Side-chain swaps in a minibinder against a PTS sugar transporter subunit IIA

The starting design is a 63-residue minibinder with two helices, modelled against PTS sugar transporter subunit IIA from Gammaproteobacteria. Every structure and binding effect described here is inferred by computation, and none is measured.

Target: MDNQTTILRETLSPGRIRLNQDASSKKKALEICAAVLAEADDALDQDSILEALIAREKLGSTALEQGIALPHCRVGDCIKPLCALITLREGVDFEARDHQLSNILCALIVPEDSAEEHLDILAAIARLLSEPSNRQDILESASSSELYLKITDSEYYDHGD

Starting design: QKSSRTEEKIIKMKKALQRKEKEYKRSGSKKDRNPLKFFIRLYISMLISLEVELEEEEAEESQ

Structure prediction before any mutation:
């Protein structure tokens, strides 16, 4: 199993994959992200995560084009990178440069004192989300547990091209 | 003090980005939507918050 698959497996969980969620606004979408991330550890405060996600978004959109947004922030009570993967039933405006609504949210929180330590999780997320067929699999999935097993299996990425 | 720590994080992140870009050049590109392009976008997006933090810390330390 390669390093990117291992990191993704450790950073994400079946419970932090939430499919076909409903959000009427960017703020509602960020509230879902914060709630899901806070479930990872009792030490994490949902309101603090939400406040940090909003503050980061104000510095400039976290949209990555092609329906993807990566809300993220540094959180003082976070001891390791944690990721949530959320799909929205209807896309929400994250002010993407390509003007597409965002319907795949990959929310990431990292420890306040980290620097390049999360390089590998970002590389894993990029490998997952950069391929159109992977995005289609995510949007079509009906089971968080099955999706988790699929995208954290190194063979998922071995069929290049 | 605080700004020194923040500046070190920025330097480390920028060096790591340069290493990743060199890896891409050696391995070549798979497709138009290759993982390196997304990675660079994600990584730069994360640098933005640190650069703003540095500016704020330097302003406070100069008061």
């Amino acid at each position: 199993m390669d390093n990117q698959t291992t990191i993704l497996r450790e950073t994400l969980s079946p419970g932090r994959i939430r499919l076909n969620q409903d959000a009427s606004s960017k703020k509602k979408a960020l509230e879902i992200c914060a709630a899901v991330l806070a479930e990872a550890d009792d030490a994490l405060d949902q309101d603090s995560i939400l406040e940090a996600l909003i503050a980061r978004e104000k510095l400039g959109s976290t949209a990555l084009e092609q329906g993807i947004a990566l809300p993220h922030c540094r959180v003082g009570d976070c001891i390791k990178p944690l990721c949530a993967l959320i799909t929205l039933r209807e896309g929400v405006d994250f002010e993407a440069r390509d003007h597409q609504l965002s319907n795949i949210l990959c929310a990431l929180i990292v420890p306040e004192d980290s620097a390049e330590e999360h390089l590998d999780i970002l590389a894993a997320i990029a490998r997952l989300l950069s391929e159109p067929s992977n995005r289609q699999d995510i949007l079509e999935s009906a089971s968080s547990s099955e999706l988790y097993l699929k995208i954290t299996d190194s063979e998922y990425y071995d069929h290049g091209d | 003090q605080k700004s020194s720590r923040t500046e070190e994080k920025i330097i480390k992140m920028k060096k790591a980005l340069q290493r990743k870009e060199k890896e891409y050049k050696r391995s070549g590109s798979k497709k138009d939507r290759n993982p390196l392009k997304f990675f660079i976008r994600l990584y730069i997006s994360m640098l933005i918050s640190l650069e703003v933090e540095l500016e704020e810390e330097e302003a406070e330390e100069s008061q």

The binder's second helix lays Phe38, Phe39, Leu42, Tyr43 and Met46 against a largely hydrophobic target surface that includes Leu64, Ile68, Leu70, Leu119 and Leu122. Its first helix rests on the target's loop from Glu112 to Glu116. Each mutant is built on the incumbent, the best design so far, and compared with it. Swaps always refer to binder residues.

The first mutant combines Ser45→Asn and Met46→Asp. Ser45 hydrogen-bonds to target Arg56, and Met46 nestles among target His72, Leu108, Val110, His118 and Leu122. The pair severely compromises predicted affinity and is dropped. No reliable binding mode emerges. Burying a carboxylate in a greasy pocket is a likely cost, although the swaps are not separated here.

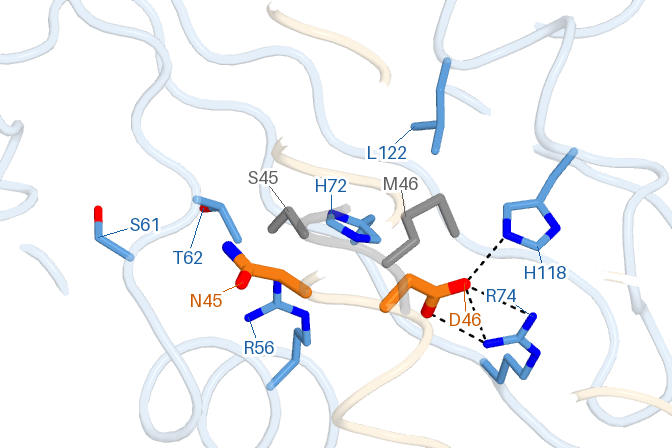
Met46→Asp and Ser45→Asn near target Arg56, His72 and Leu122, with old side chains gray, new ones orange and target residues blue. The close-ups each come from a single predicted structure, whose polar contacts are dashed; the text counts only contacts that most of the models share.

Next come Lys30→Arg and Pro35→Glu. Lys30 has no lasting partner, while Pro35 leans on target Arg127. What the pair produces is weaker predicted binding, so the incumbent stays. Glu35 lands near target Glu131, the binder shifts, and Lys9 loses its hydrogen bond to the target loop. Repulsion between the glutamates may contribute, despite new salt bridges elsewhere.

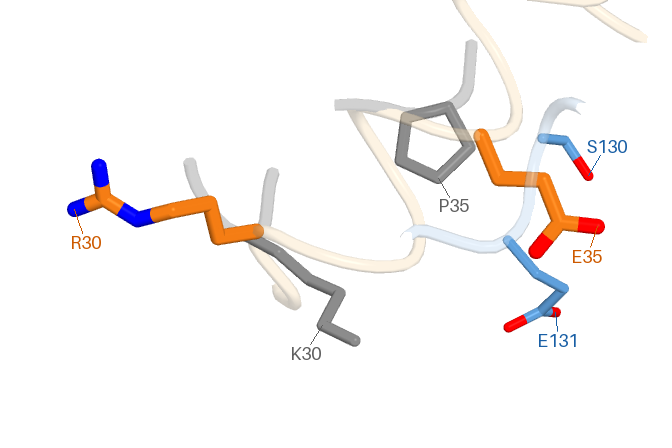
Pro35→Glu and Lys30→Arg with target Ser130 and Glu131, the old binder overlaid on the new pose.

Leu42→Ile alters a residue surrounded by target Leu64, Leu70, Leu122 and Ile125. The computed consequence for complex formation is a gain, and this mutant becomes the incumbent. Ile42 keeps the leucine contacts and trades Ile125 for Ala126. Branching closer to the backbone probably suits the shape of this hydrophobic patch.

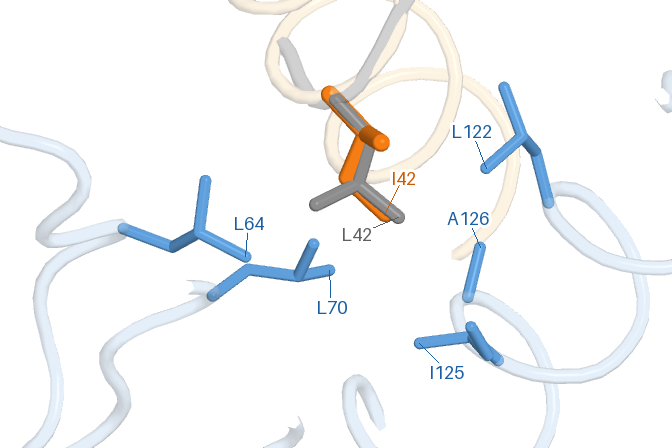
Leu42→Ile among target Leu64, Leu70, Leu122, Ile125 and Ala126.

Glu53→Tyr replaces a second-helix residue with no stable contact in the incumbent. The swap sharply reduces predicted affinity and is set aside. Tyr53 lies against target Arg74 and Glu112 and hydrogen-bonds to the Glu112 backbone, while binder Lys9 loses its own bond there. The two may compete, but the contacts do not explain so large a loss.

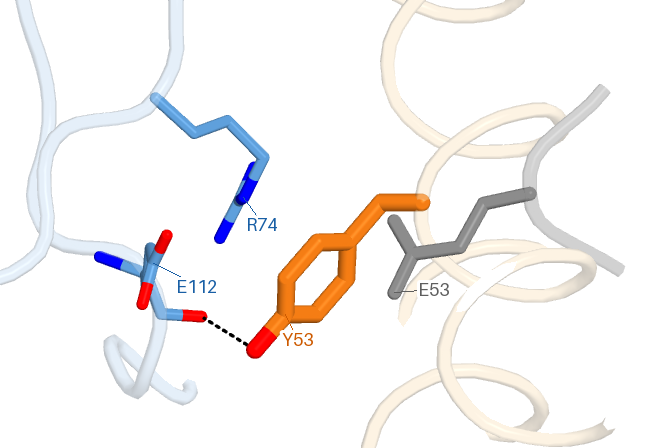
Glu53→Tyr beside target Arg74 and Glu112.

Ser45→Asn now appears alone, at a serine that hydrogen-bonds to target Arg56 and His72. Modelled binding is much weaker, and the serine stays. Asn45 keeps Arg56 and reaches the backbone of target Ser61, but the His72 bond disappears, as does the bond from binder Arg41 to the target's Ala63 backbone. In this setting the longer side chain may disturb neighboring polar contacts.

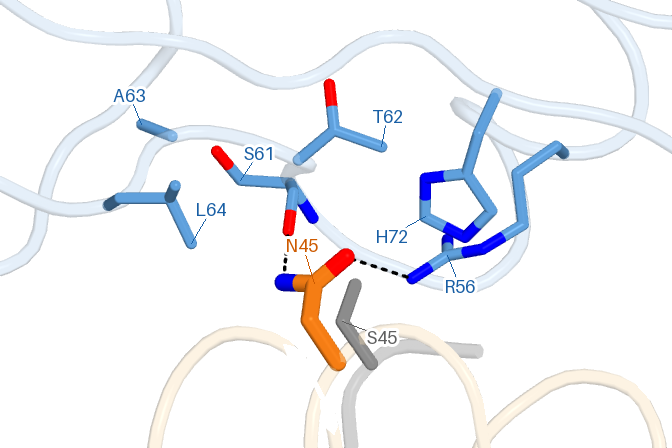
Ser45→Asn near target Arg56, Ser61, Ala63 and His72.

The next mutant joins Phe39→Leu with Glu53→Tyr. Phe39 covers target Leu119, Leu122 and Ala123, and Glu53 is unengaged. The predicted effect on the complex is a gain, and both swaps enter the incumbent. Leu39 contacts target Leu122, Ala123 and Ala126, Tyr53 meets Arg74 and Glu112, and the binder's first helix picks up Ser114 and Glu117. Since Tyr53 alone fared badly, the smaller residue at 39 plausibly lets the binder settle in a way that accommodates it.

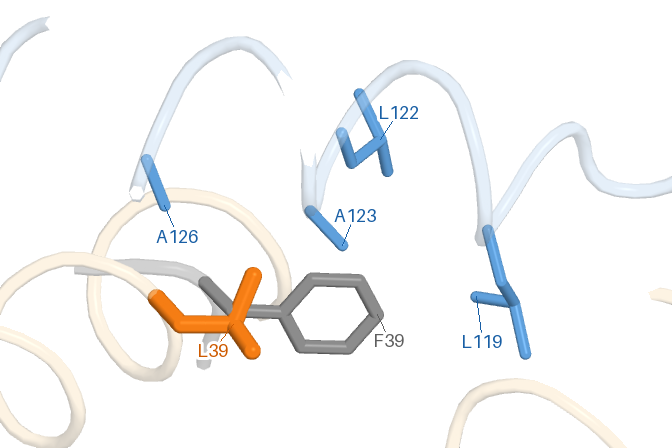
Phe39→Leu facing target Leu119, Leu122, Ala123 and Ala126.

Asn34→Thr, Leu39→Phe and Ile42→Leu follow together. Asn34 grazes target Ser130, while Leu39 and Ile42 share target Leu122 and Ala126. The combination greatly lowers predicted affinity and is discarded. The model cannot place the binder with confidence. Undoing both earlier hydrophobic changes may spoil the fit, though Thr34 could also contribute.

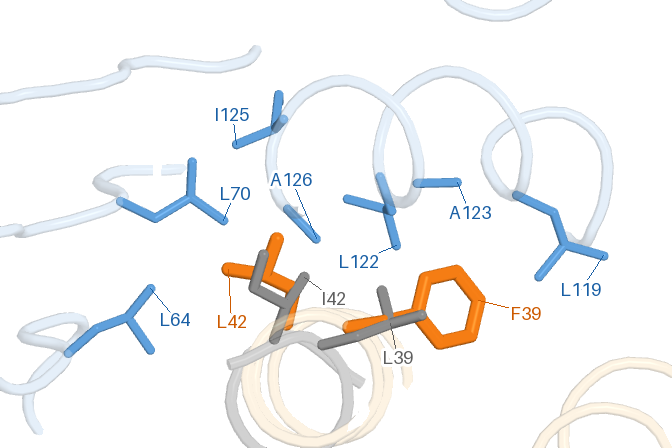
Ile42→Leu and Leu39→Phe against target Leu64, Leu70, Leu122 and Ala126.

Met13→His changes a first-helix residue resting on target Glu117 and Leu119. The result is far weaker computed binding, so Met13 remains. No dependable complex forms in the model. A rigid, polar ring is probably a poor substitute for a flexible nonpolar chain against leucine.

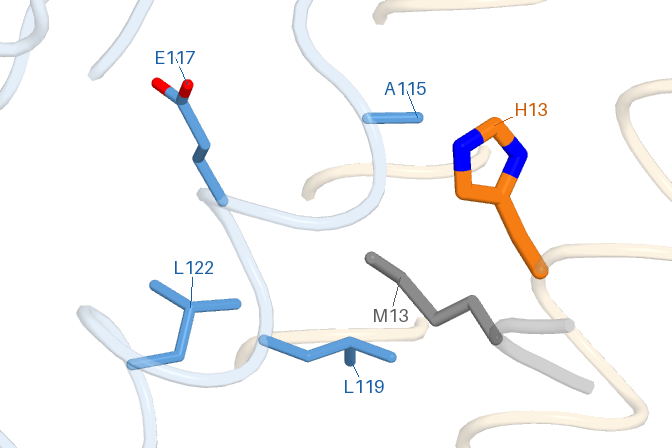
Met13→His near target Ala115, Glu117, Leu119 and Leu122.

Another mutant carries Ile42→Val, Tyr43→His and Tyr53→Phe. Ile42 sits in the leucine patch, Tyr43 covers target Leu119 and Leu122, and Tyr53 meets target Arg74 and Glu112. Complex formation suffers a large predicted loss, and none is kept. The binder's position becomes uncertain. Val42 and His43 both offer less nonpolar surface, which may weaken the core, but no single swap can be blamed.

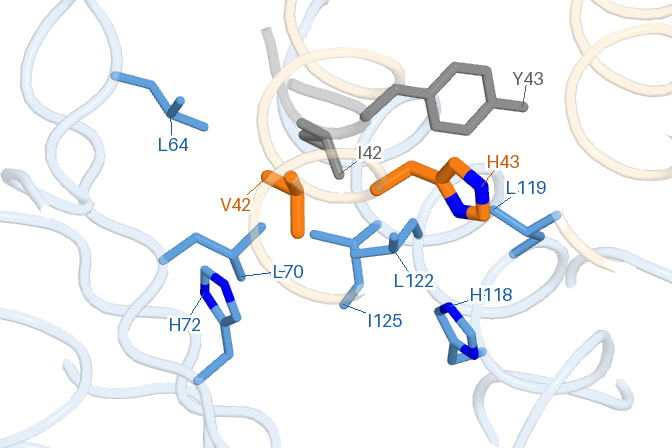
Ile42→Val and Tyr43→His near target Leu64, Leu70, Leu119 and Leu122.

Lys9→Asn, Lys12→His and Tyr43→Phe are then combined. Lys9 hydrogen-bonds to the target's Ser114 backbone, both lysines reach target Glu117, and Tyr43 lies over Leu119 and Leu122. Together the swaps strongly compromise predicted affinity, leaving the incumbent in place. All the new side chains merely brush the target. Losing reach and positive charge beside an acidic loop is a plausible part of the cause.

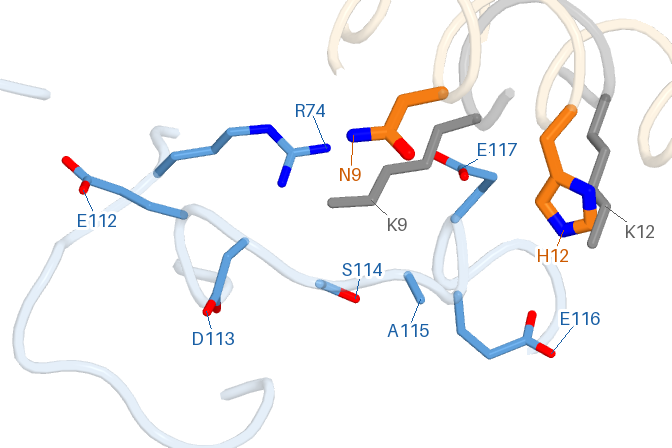
Lys9→Asn and Lys12→His along the target loop from Glu112 to Glu117.

Asn34→Arg modifies the second-helix residue that skims target Ser130. It produces tighter predicted binding and joins the incumbent. Arg34 forms a salt bridge with target Glu131 and rests against Pro132, while farther along the helix binder Glu57 pairs with target Arg74. The long, positive side chain likely reaches an acid that asparagine could not use.

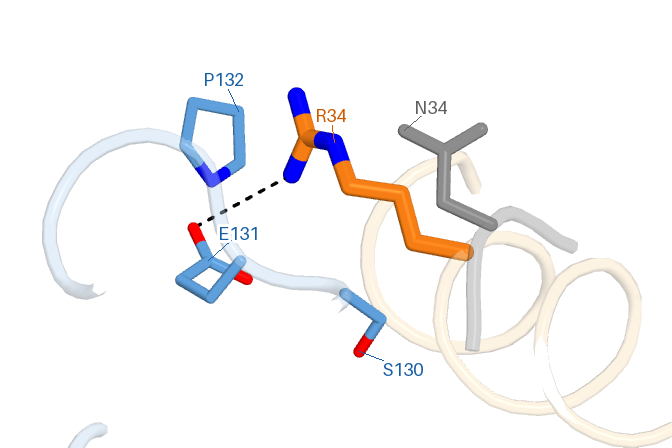
Asn34→Arg beside target Ser130, Glu131 and Pro132.

Lys31→Ile affects a residue in faint contact with target His159 and Gly160. The modelled complex registers essentially no difference, and Lys31 is retained. Ile31 finds no regular partner, suggesting that this edge position contributes little.

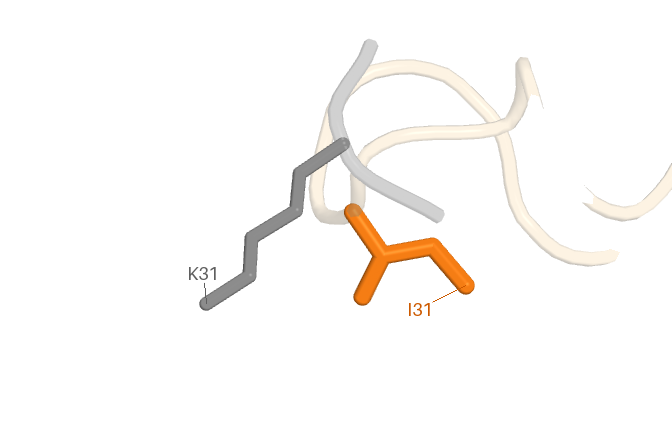
Lys31→Ile with the old binder overlaid on the new pose and no target residue near enough to draw.

Ile48→Val shortens a side chain lying against target Arg56 and Leu59. The swap spares predicted affinity but does not displace the incumbent. Val48 keeps the same partners, so the extra carbon appears dispensable.

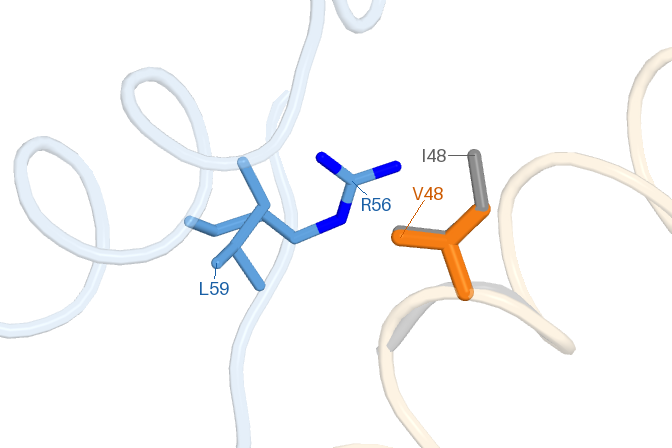
Ile48→Val next to target Arg56 and Leu59.

Lys20→Ala trims a first-helix residue with no consistent target contact. Computed binding is about the same, and the incumbent stands. Ala20 is equally unengaged, as expected for a position outside the interface.

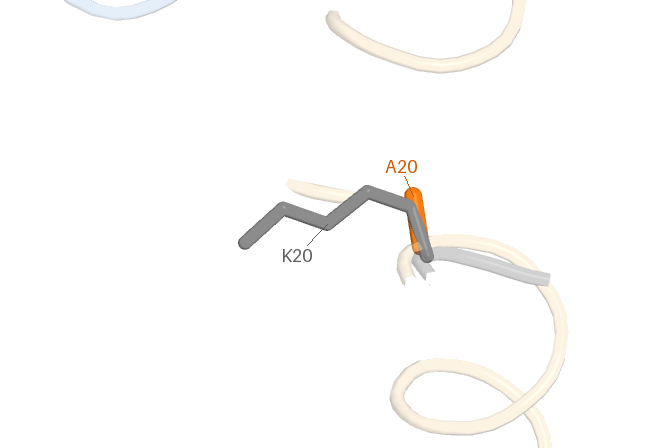
Lys20→Ala, with no target residue close enough to show.

Lys12→Ser comes with Arg34→His. Lys12 lies against target Glu117, and Arg34 engages target Glu131 and Pro132. The predicted consequence is a large loss, and neither is adopted. Ser12 hydrogen-bonds to Glu117 and His34 to the target's Ser130 backbone, but the salt bridges to Glu131 and Arg74 vanish. Short, largely neutral groups seem unable to replace long cations here, though their separate effects are unknown.

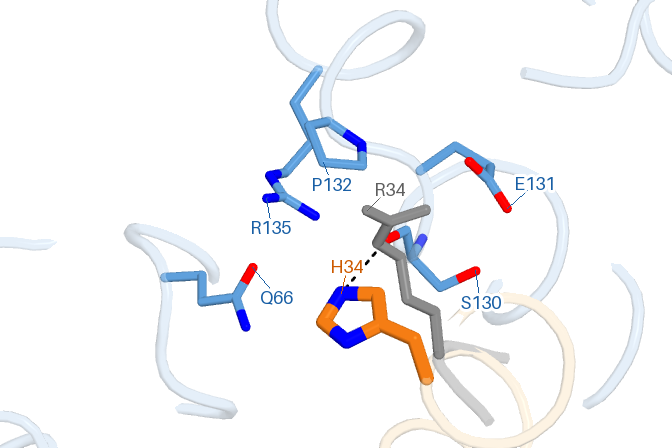
Arg34→His near target Ser130, Glu131 and Pro132.

The next swaps are Phe38→Lys, Ser49→Tyr and Glu57→Trp. Phe38 contacts target Leu64, Ile68, Ala126, Leu129 and Ser130, Ser49 hydrogen-bonds to target Arg56 and His72, and Glu57 pairs with target Arg74. The set drastically cuts predicted affinity and is abandoned. No trustworthy docking results. A buried charge at 38, crowding at 49 and a lost salt bridge at 57 are all possible causes.

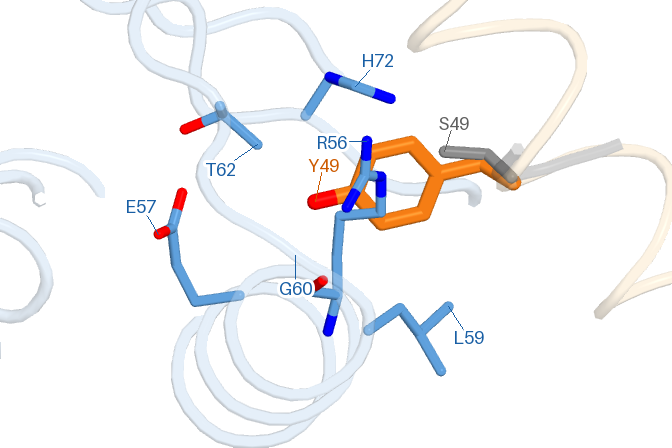
Ser49→Tyr, overlaid on the earlier design's pose, near target Arg56, Leu59 and His72.

Met13→Gln, Lys31→Thr and Ser49→Thr form another mutant. Met13 touches target Leu119, Lys31 brushes the target's tail, and Ser49 bonds to target Arg56 and His72. What they produce is much weaker predicted binding, and the incumbent holds. The binding mode is again unresolved. Position 31 has already tolerated change, so suspicion falls on added polarity at 13 or branching at 49.

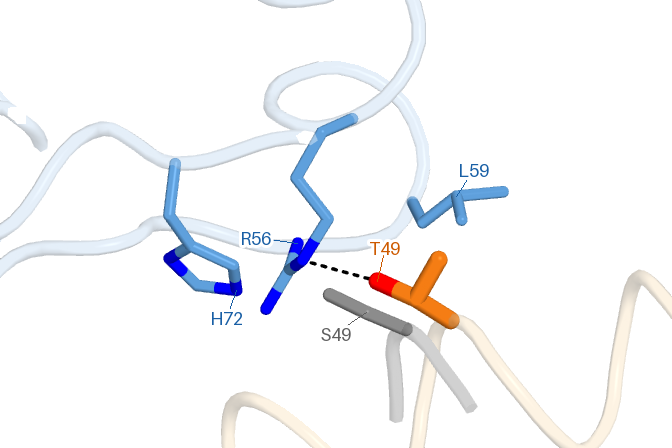
Ser49→Thr among target Arg56, Leu59 and His72.

Arg5→Lys changes a first-helix residue that hydrogen-bonds to the target's Asp113 backbone and touches Ala115. Predicted complex formation shows little difference, and Arg5 stays. Lys5 holds neither contact, which suggests that they matter little.

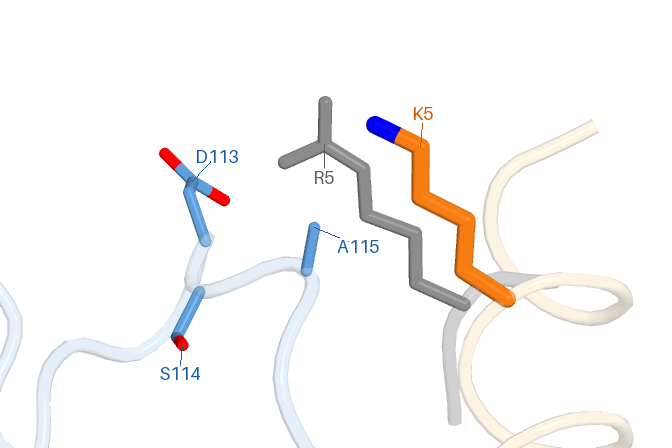
Arg5→Lys beside target Asp113, Ser114 and Ala115.

Lys12→Arg, Phe38→Met and Ser45→Asn are made together. Lys12 touches target Glu117, Phe38 sits by target Leu64, Ile68 and Leu129, and Ser45 bonds to target Arg56. The combination boosts predicted affinity and becomes the incumbent. Arg12 forms a salt bridge with Glu117 and bonds to the target's Ala115 backbone. Met38 keeps the hydrophobic contacts except Leu129, and Asn45 adds the Ser61 backbone. A firmer hold on the acidic loop may help, but credit cannot be divided. Asn45 was costly alone in an earlier design, so its effect either depends on context or is outweighed.

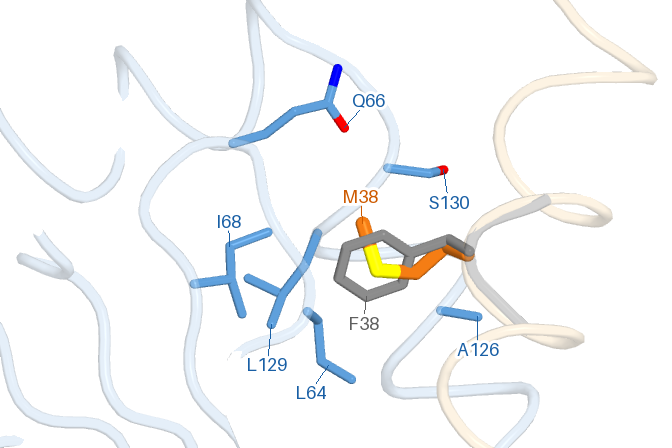
Phe38→Met among target Leu64, Ile68, Ala126, Leu129 and Ser130.

This last incumbent is the best design overall, with a confidently modelled interface and far better predicted binding than the start. It carries Lys12→Arg, Asn34→Arg, Phe38→Met, Phe39→Leu, Leu42→Ile, Ser45→Asn and Glu53→Tyr.

Final design: QKSSRTEEKIIRMKKALQRKEKEYKRSGSKKDRRPLKMLIRIYINMLISLEVYLEEEEAEESQ

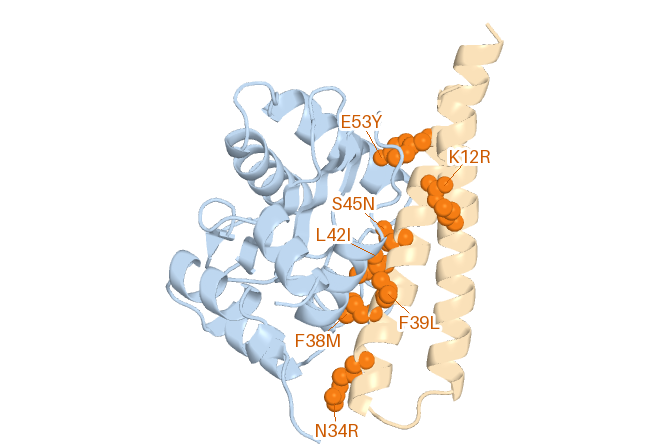
The whole final complex, with the target pale blue, the binder pale orange and side chains that differ from the start as orange spheres.

Against this target, the predictions favor a hydrophobic second-helix face: methionine or phenylalanine at 38, leucine at 39, isoleucine at 42, tyrosine at 43 and methionine at 46, covering target Leu64, Ile68, Leu70, Leu119 and Leu122. Met13 extends that face from the first helix. Around it they favor long positive side chains, with Lys9 and Arg12 at the target's acidic loop and Arg34 at Glu131. Compact polar residues at 45 and 49 suit target Arg56, while Tyr53 and Glu57 engage target Arg74. Tyr53 and Asn45 appear in improved designs only when introduced with other swaps. Positions 5, 20, 31 and 48 tolerate the single changes tried.

On evidence drawn largely from combined swaps, the predictions argue against charges in the hydrophobic face, polar residues at 13, larger side chains at 49, an acid at 35, and short replacements for the cations at 9, 12 and 34.